A phenylalanine on a loop near the N terminus is the most distinctive residue of this site, which otherwise lies largely on helices. The target is a bacterial DUF3820 family protein, and the binder is an antibody Fv.

Target sequence: MDTSVQLFDPQKLLDLAEARMPFGKYQGRLLIDLPEPYVVWFGQQGFPKGKLGDQLRTIYEIKANGLEYLFDPLR

Starting Fv: VH: QVQLVQSGAEVKKPGSSVKVSCKASGGTLSNSLVSWVRQAPGQGLEYLGEVFTLYNYKNYNKKFKGRVTITADKSTSTAYMELSSLRSEDTAVYYCARTSLVGSPDNFLLDYWGQGTMVTVSS VL: DVVMTQSPLSLPVTLGQPASISCRSSQSYRSPFYDLLLNWFQQRPGQSPRRLIYKASNRASGVPDRFSGSGSGTDFTLKISRVEAEDVGVYYCMQRVGSPMTFGQGTKLEIK

Structure prediction before any mutation:
């Protein structure tokens, strides 16, 4: 089975683009707009389990690889 | 396993255009970032631009502004790069390379490269 | 644009001996918040590039453990602990934090 296809679900990407932080200092802010230090701090503490945690991990990797600009058309 | 297969070598005259294709086989280019990089003979690697295939969003190296057009066709899992107003210094091997987003992007950043397409510009 | 400068540009090495390649970027990445985003690629003669190292020190899948990366700030190093014949080729560092992505000039590794 081709794992690259399983890693790239269009609906998950679109859901990520509109997802908002449900709690904490930046409650209500789009995940992609969370400050870099906050996302890094979350990674150091351990990402939450479940959908939010997976999304935050993906946001971390997007920011770390300079790919935030891909979300510009979705805002 | 995903493979990127590029169109064949081209010989072009100065002033003309070339369009190189990059097709995924054994997988898809859906929701991928496809980057184009070239290598002149005996030279290093140079980034041209990229397309995010989900909604055909593009980014270009400013050095090539106005001469490079990058597109993608999701239905055929094919990305294209067109370089216009060719000059002899555009003689190079042109590569496509894929980055998959979602999950662990670091494991897949430019993780698949096409075989390269030689473009020769000569009068 | 972020300029990536490699040294040496030519690296003749005896089989079985270590090799070391340096890469310097013209500006710091968006540290202090991220691990270094430097990537290393290998291009064997007649082949497409392949990724060796990502985030300065992480080996890509299938890359032998004789390859290692290190560095911080603007200075980075790729090391091969014991050079093998299959390691002949050109090595490139690359950054992708900002647009455009940029590569070093390449270091040609040859067997003496």
């Amino acid at each position: 089975m081709d794992t690259s296809v399983q890693l790239f679900d269009p609906q998950k990407l679109l859901d990520l683009a509109e997802a908002r932080m449900p709690f904490g200092k930046y409650q209500g802010r789009l995940l992609i707009d969370l400050p870099e230090p906050y996302v890094v701090w979350f990674g150091q503490q351990g990402f939450p389990k479940g959908k939010l945690g997976d999304q935050l991990r993906t946001i971390y990797e997007i920011k770390a690889n300079g790919l935030e600009y891909l979300f510009d058309p979705l805002r | 396993q995903v493979q990127l297969v590029q169109s064949g070598a081209e010989v072009k005259k100065p002033g003309s255009s070339v369009k190189v294709s990059c097709k995924a086989s054994g997988g898809t280019l859906s929701n991928s970032l496809v980057s184009w990089v070239r290598q002149a003979p005996g030279q290093g690697l140079e980034y041209l631009g990229e397309v995010f295939t989900l909604y055909n969003y593009k980014n270009y190296n400013k050095k090539f502004k106005g001469r490079v057009t990058i597109t993608a066709d999701k239905s055929t899992s094919t990305a294209y790069m067109e370089l216009s107003s060719l000059r002899s210094e555009d003689t190079a091997v042109y590569y496509c390379a894929r980055t998959s987003l979602v999950g662990s992007p670091d494991n897949f950043l430019l993780d698949y490269w096409g075989q390269g397409t030689m473009v020769t510009v000569s009068s | 644009d972020v300029v990536m400068t490699q040294s040496p540009l030519s690296l003749p090495v005896t089989l079985g001996q270590p090799a070391s390649i340096s890469c310097r970027s013209s500006q710091s990445y968006r540290s202090p918040f991220y691990d270094l985003l430097l990537n290393w690629f290998q291009q064997r003669p007649g082949q497409s590039p392949r990724r060796l190292i990502y985030k300065a020190s992480n080996r890509a899948s299938g890359v032998p453990d004789r390859f290692s990366g290190s560095g911080s700030g603007t200075d980075f190093t790729l090391k091969i602990s014991r050079v093998e014949a299959e390691d002949v080729g050109v090595y490139y560092c690359m950054q992708r934090v900002g647009s455009p992505m940029t590569f070093g000039q390449g270091t040609k590794l040859e067997i003496k």

All structures and binding outcomes here come from computation, not experiment. Binder residues carry H: (heavy) or L: (light), target residues have no prefix, and numbering is sequential along each chain. Each design is compared with the parent sequence, the best so far.

## Design 1

What does L:K55->Y do in CDR-L2?

Prediction: Binding is expected to stay about the same. The tyrosine rests against E61, but the starting Fv has no reliably modelled placement, so there are no old contacts to compare. The substitution is not kept.

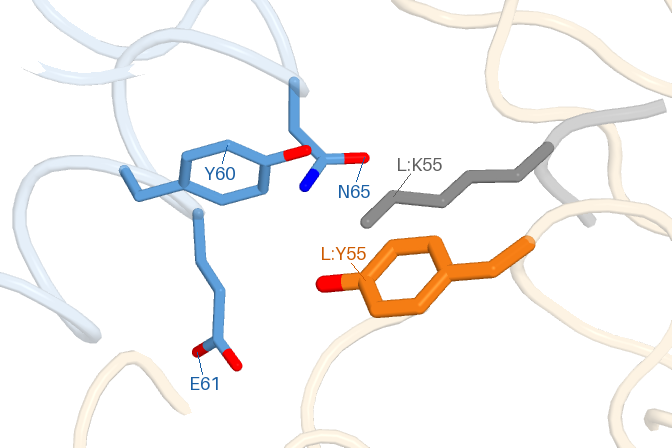
L:K55->Y, with the old side chain gray, the new one orange, and target residues Y60, E61 and N65 blue. In every panel, a dashed line is a polar contact in that particular model; the text counts only contacts that most of the models share.

## Design 2

How does H:Y57->W/H:L101->E/L:F33->L/L:R96->Y fare?

Prediction: This is a poorer predicted binder, and it is dropped. The substitutions span CDR-H2, H3, L1 and L3. Neither it nor the parent sequence can be placed with confidence, so contacts cannot explain the decline.

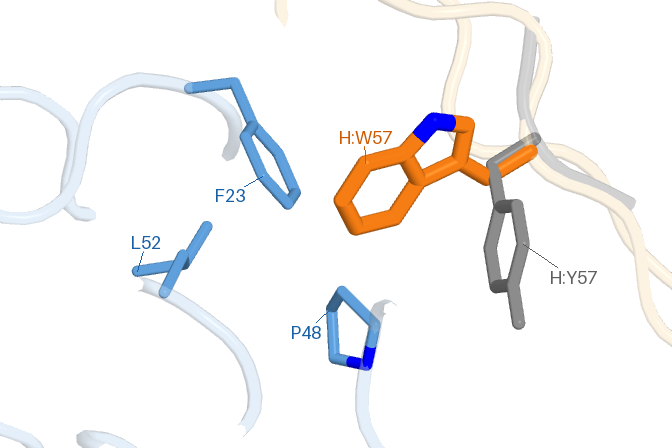
H:Y57->W near F23, P48 and L52, with the old binder laid onto the new pose.

## Design 3

What follows from H:L33->I/H:G103->T/L:S99->P?

Prediction: The set is predicted to stabilize the complex and is carried forward. A defined interface appears, with H:I33 of CDR-H1 against the hydrophobic L67 and L70. In CDR-H3, H:T103 hydrogen-bonds to the backbone of V5 and contacts V5 and R57. L:P99 in CDR-L3 makes no lasting contact. Replacing glycine and adding proline may stiffen the loops, but no substitution can be credited alone.

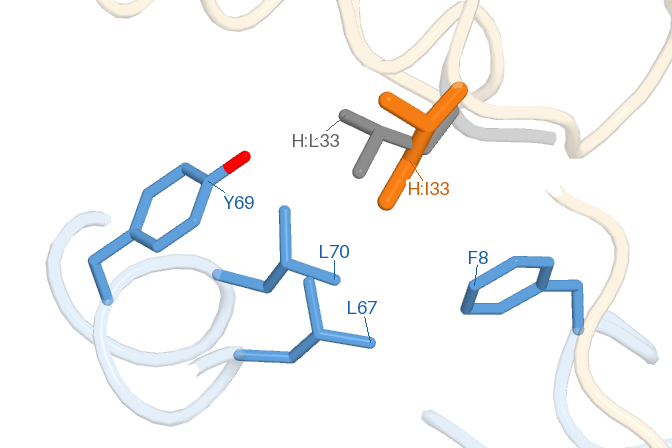
H:L33->I among F8, L67, Y69 and L70.

## Design 4

What is the effect of H:Y55->F in CDR-H2?

Prediction: It is predicted to diminish binding. H:Y55 lies against P73 and L74 and hydrogen-bonds to the backbone of L70. Phenylalanine lacks only the hydroxyl, yet the placement becomes uncertain, suggesting that this bond helps anchor the loop. Tyrosine stays.

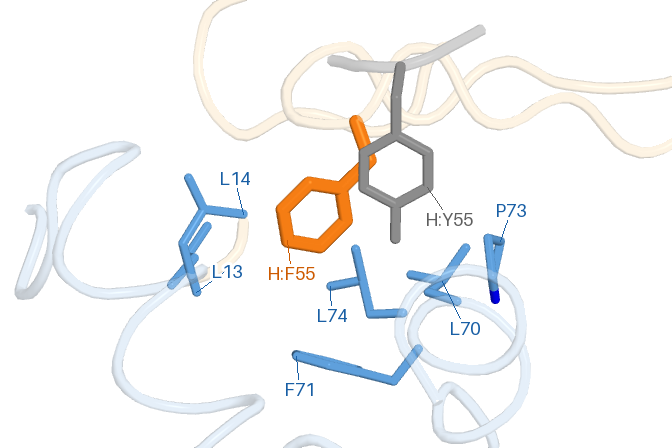
H:Y55->F beside L14, L70, P73 and L74.

## Design 5

How does L:Y34->L in CDR-L1 compare?

Prediction: Predicted binding is essentially unchanged. The tyrosine only grazes Y60, and leucine finds no consistent partner, so the ring probably contributes little. The parent sequence stands.

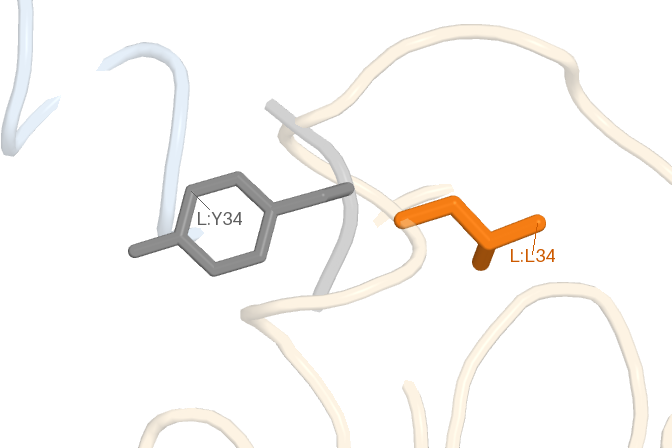
L:Y34->L, with the old binder laid onto the new pose and no target residue close enough to draw.

## Design 6

What happens with H:F52->I/H:Y55->R/L:Y34->R?

Prediction: These substitutions are predicted to destabilize the complex and are discarded. In the parent sequence, H:F52 of CDR-H2 meets F8, L13 and L70, H:Y55 bonds to the L70 backbone, and L:Y34 is peripheral. The variant has no dependable pose, plausibly because a smaller side chain and a charged one suit this hydrophobic patch less than the aromatic rings do.

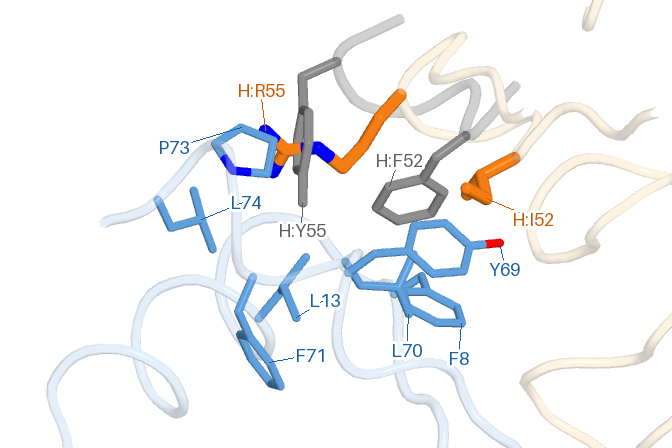
H:Y55->R/H:F52->I near F8, L13, L70, P73 and L74.

## Design 7

What does H:Y57->F/H:N59->M/H:T99->E/H:L110->I do?

Prediction: It is predicted to boost binding greatly and becomes the parent sequence. In CDR-H2, H:F57 retains the contacts with Y69 and P73 and adds L70, while H:M59 meets Y69 as the asparagine does. In CDR-H3, H:E99 gives up a faint contact with F8, and H:I110 now brushes V5.

Elsewhere, H:E50 gains contact with Y69, H:L54 and H:Y55 reach L14, and H:L101 loses its packing against F8. A closer hydrophobic fit of CDR-H2 may explain the gain, though the substitutions are not tested separately.

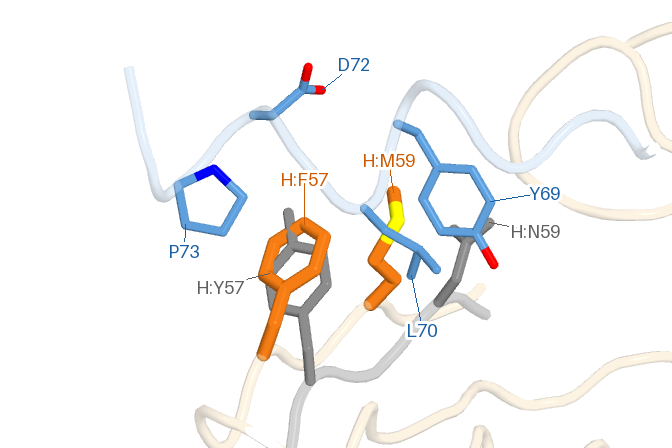
H:Y57->F/H:N59->M beside Y69, L70, D72 and P73.

## Design 8

How does L:P32->K in CDR-L1 fare?

Prediction: The modelled complex is about as stable as before. Proline lies against E36, P37 and V40, whereas lysine holds no contact, even with the acidic E36. L:K55 also leaves A64, while L:P99 reaches Y69. The contacts of L:P32 seem dispensable, but the parent sequence is retained.

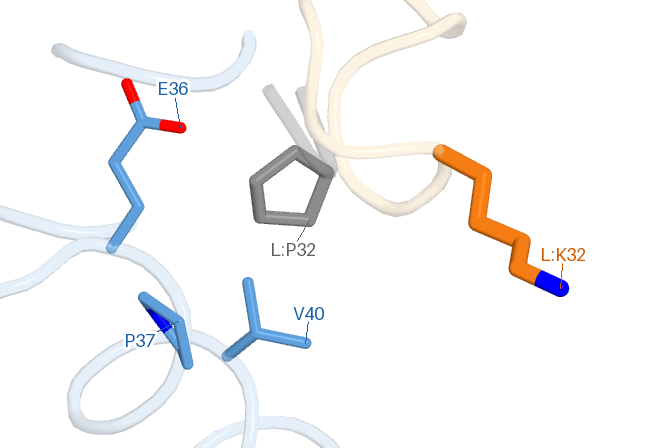
L:P32->K near E36, P37 and V40.

## Design 9

What comes of L:L37->I in CDR-L1?

Prediction: This is a comparable predicted binder and is not adopted. Leucine spans A64, N65 and G66, while isoleucine, which branches nearer the backbone, reaches only G66. New contacts from L:R96 and L:P99 to Y69 may compensate.

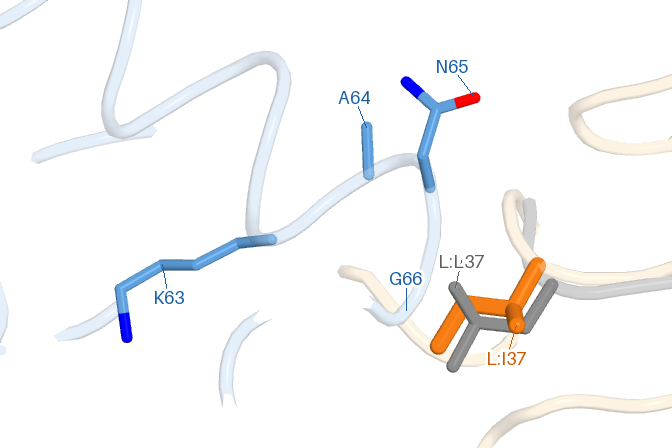
L:L37->I beside K63, A64, N65 and G66.

## Design 10

What is the effect of H:N31->M in CDR-H1?

Prediction: The result is a better predicted binder, and it becomes the parent sequence. Asparagine hydrogen-bonds to the F8 backbone and touches P10. Methionine gives up that bond but lies across F8, P10 and L13, so nonpolar coverage appears to be worth more here. Meanwhile, L:P99 gains Y69 and H:L54 loses L13.

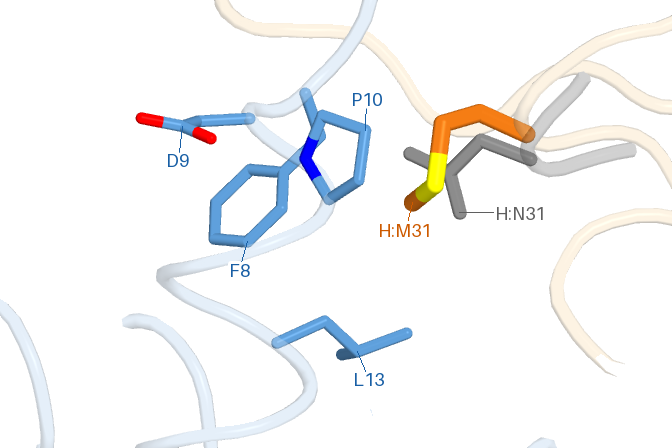
H:N31->M among F8, D9, P10 and L13.

## Design 11

How does H:F57->Y/H:S104->G/H:I110->F/L:P100->Q compare?

Prediction: The combination is predicted to diminish binding and is set aside. H:Y57 keeps the same partners as the phenylalanine, and neither L:P100 nor L:Q100 engages the target. Both CDR-H3 substitutions, however, lose contact with V5, and L:K55 loses A64. A looser hold on the target's N-terminal loop is one possible cause.

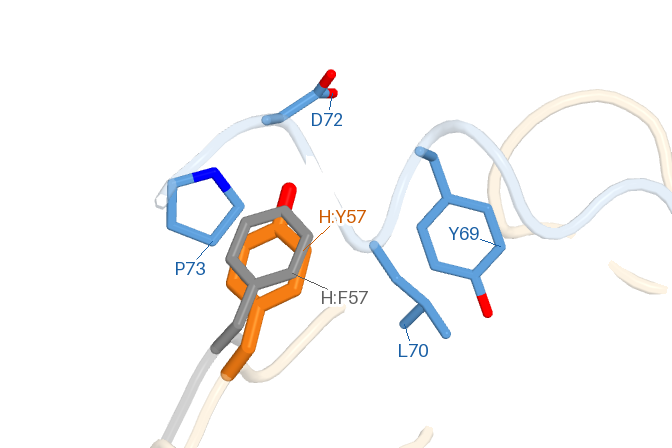
H:F57->Y beside Y69, L70, D72 and P73.

## Design 12

What follows from H:F52->M/L:L37->E/L:R96->M?

Prediction: It is predicted to destabilize the complex severely. In the parent sequence, H:F52 contacts L13 and L70, L:L37 meets N65, and L:R96 skims N65, G66, L67 and Y69. The variant cannot be placed reliably and is dropped. Losing the ring, or bringing a carboxylate near E61, could contribute.

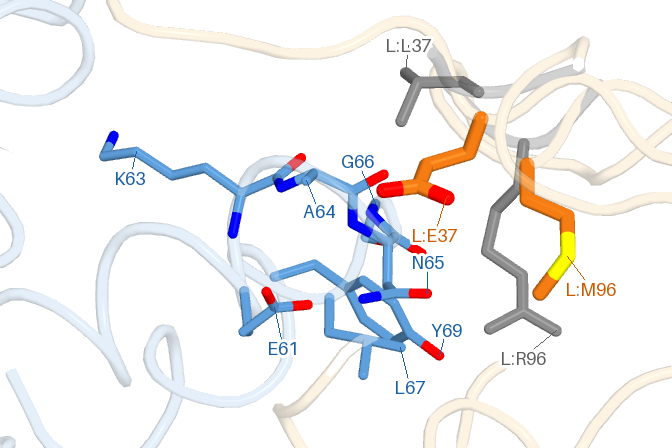
L:L37->E/L:R96->M near E61, N65, G66 and Y69, with the variant laid onto the earlier pose.

## Design 13

What happens with H:I33->Y/L:F33->I/L:P99->S?

Prediction: A far poorer predicted binder results, so the parent sequence stands. There, H:I33 touches L70, L:P99 touches Y69, and L:F33 nestles among E36, V39, V40, Y60, K63 and A64. No clear pose survives. Isoleucine may underfill the space around L:F33, and tyrosine may crowd L70, but the effects cannot be separated.

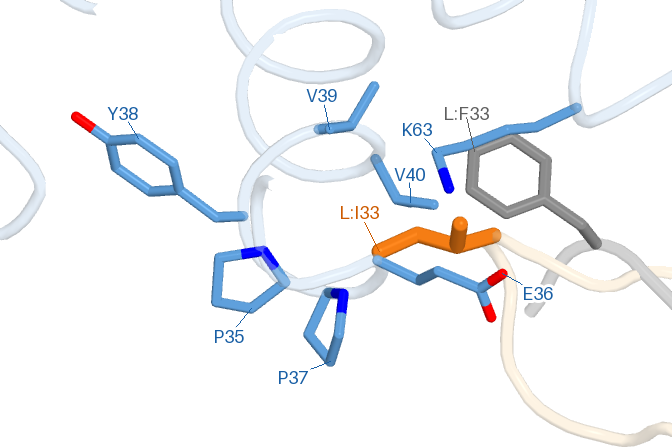
L:F33->I near E36, V39, V40 and K63, with the variant laid onto the earlier pose.

## Design 14

What does H:M31->D/H:T103->P/L:L36->F/L:R96->S do?

Prediction: It is predicted to diminish binding sharply and is discarded. In the parent sequence, H:M31 covers F8, P10 and L13, H:T103 now pairs backbone to backbone with Q6, L:L36 meets A64, and L:R96 makes only glancing contacts. The variant's placement is uncertain. Aspartate brings charge to a nonpolar patch, and proline, lacking an amide hydrogen, may disrupt the backbone pairing.

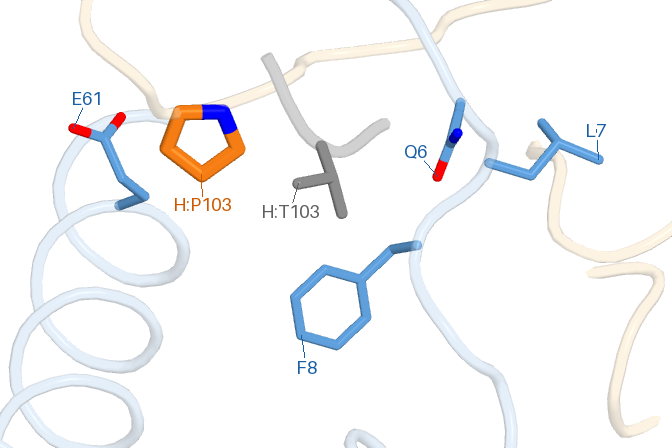
H:T103->P near Q6, L7, F8 and E61, with the variant laid onto the earlier pose.

## Design 15

How does H:M31->N/H:F57->N/H:V102->G/L:L38->V fare?

Prediction: This is a much poorer predicted binder and is not kept. H:N31 regains the F8 backbone bond but loses L13, H:N57 retains only P73, and H:G102 merely skims V5, Q6 and L7, where valine sits closely. Neither L:L38 nor L:V38 holds the target.

H:Y55 also loses its L70 bond and P73 contact, and H:F108 loses F8, although L:K55 gains N65. Removing hydrophobic bulk seems to loosen neighboring contacts too.

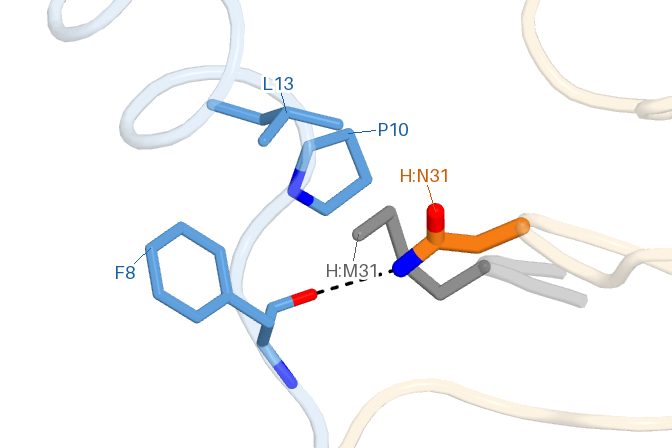
H:M31->N beside F8, P10 and L13.

## Design 16

What comes of H:F57->V/H:V102->L/H:F108->H/L:P99->I?

Prediction: The set is predicted to destabilize the complex greatly and is dropped. In the parent sequence, H:F108 of CDR-H3 sits among F8, T58, E61, I62 and L67, H:V102 follows the N-terminal loop, and H:F57 and L:P99 both meet Y69. The variant lacks a trustworthy pose. Histidine may be too polar for its surroundings, and H:V57 too short to span Y69, L70 and P73.

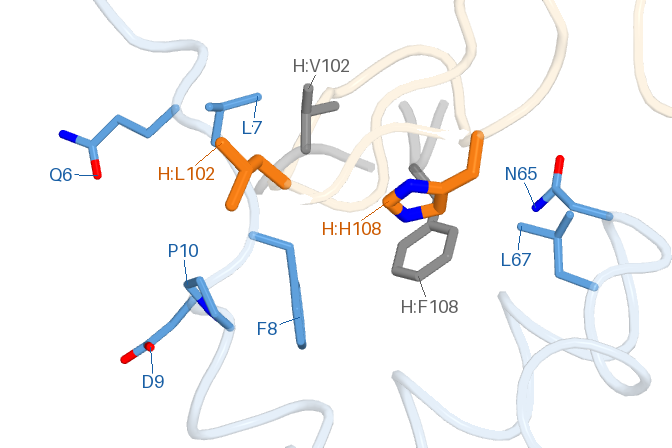
H:F108->H/H:V102->L near Q6, L7, F8 and L67, with the variant laid onto the earlier pose.

## What the predictions favor

Design 10 is the best overall, a far better predicted binder than the start, with a confidently modelled interface. It carries H:N31->M/H:L33->I/H:Y57->F/H:N59->M/H:T99->E/H:G103->T/H:L110->I/L:S99->P.

Final Fv: VH: QVQLVQSGAEVKKPGSSVKVSCKASGGTLSMSIVSWVRQAPGQGLEYLGEVFTLYNFKMYNKKFKGRVTITADKSTSTAYMELSSLRSEDTAVYYCARESLVTSPDNFLIDYWGQGTMVTVSS VL: DVVMTQSPLSLPVTLGQPASISCRSSQSYRSPFYDLLLNWFQQRPGQSPRRLIYKASNRASGVPDRFSGSGSGTDFTLKISRVEAEDVGVYYCMQRVGPPMTFGQGTKLEIK

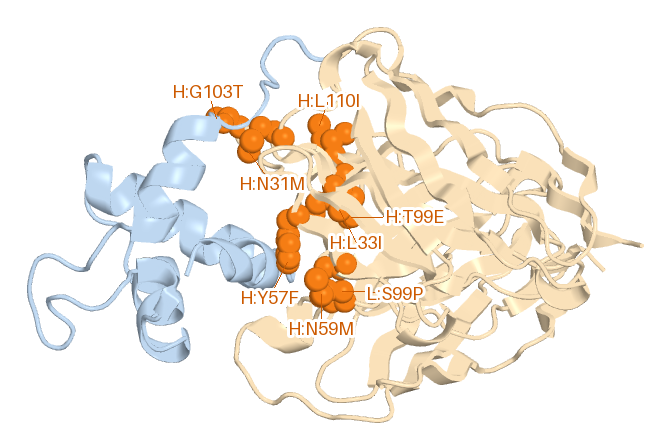
The final complex, with the target pale blue, the binder pale orange, and side chains that differ from the start as orange spheres.

The predictions favor hydrophobic coverage of F8, P10, L13, L70 and P73. Single substitutions give the firmest evidence, supporting the long nonpolar H:M31 and the hydroxyl-bearing H:Y55, which bonds to the L70 backbone.

Combined substitutions suggest keeping aromatic rings at H:F52, H:F57, H:F108 and L:F33, and compact branched side chains at H:I33 and H:V102. The final model also pairs the backbones of H:L101 and H:T103 with F8 and Q6, hydrogen-bonds H:E50 to Y69 and L:S31 to E36, and forms a salt bridge between L:K55 and E61.

L:P32, L:Y34 and L:L37 each tolerate the substitution tried alone. The predictions disfavor removing the H:Y55 hydroxyl and, less certainly, shrinking the central aromatics, putting charge against the hydrophobic patch, or placing glycine or proline where CDR-H3 follows the target's N-terminal loop.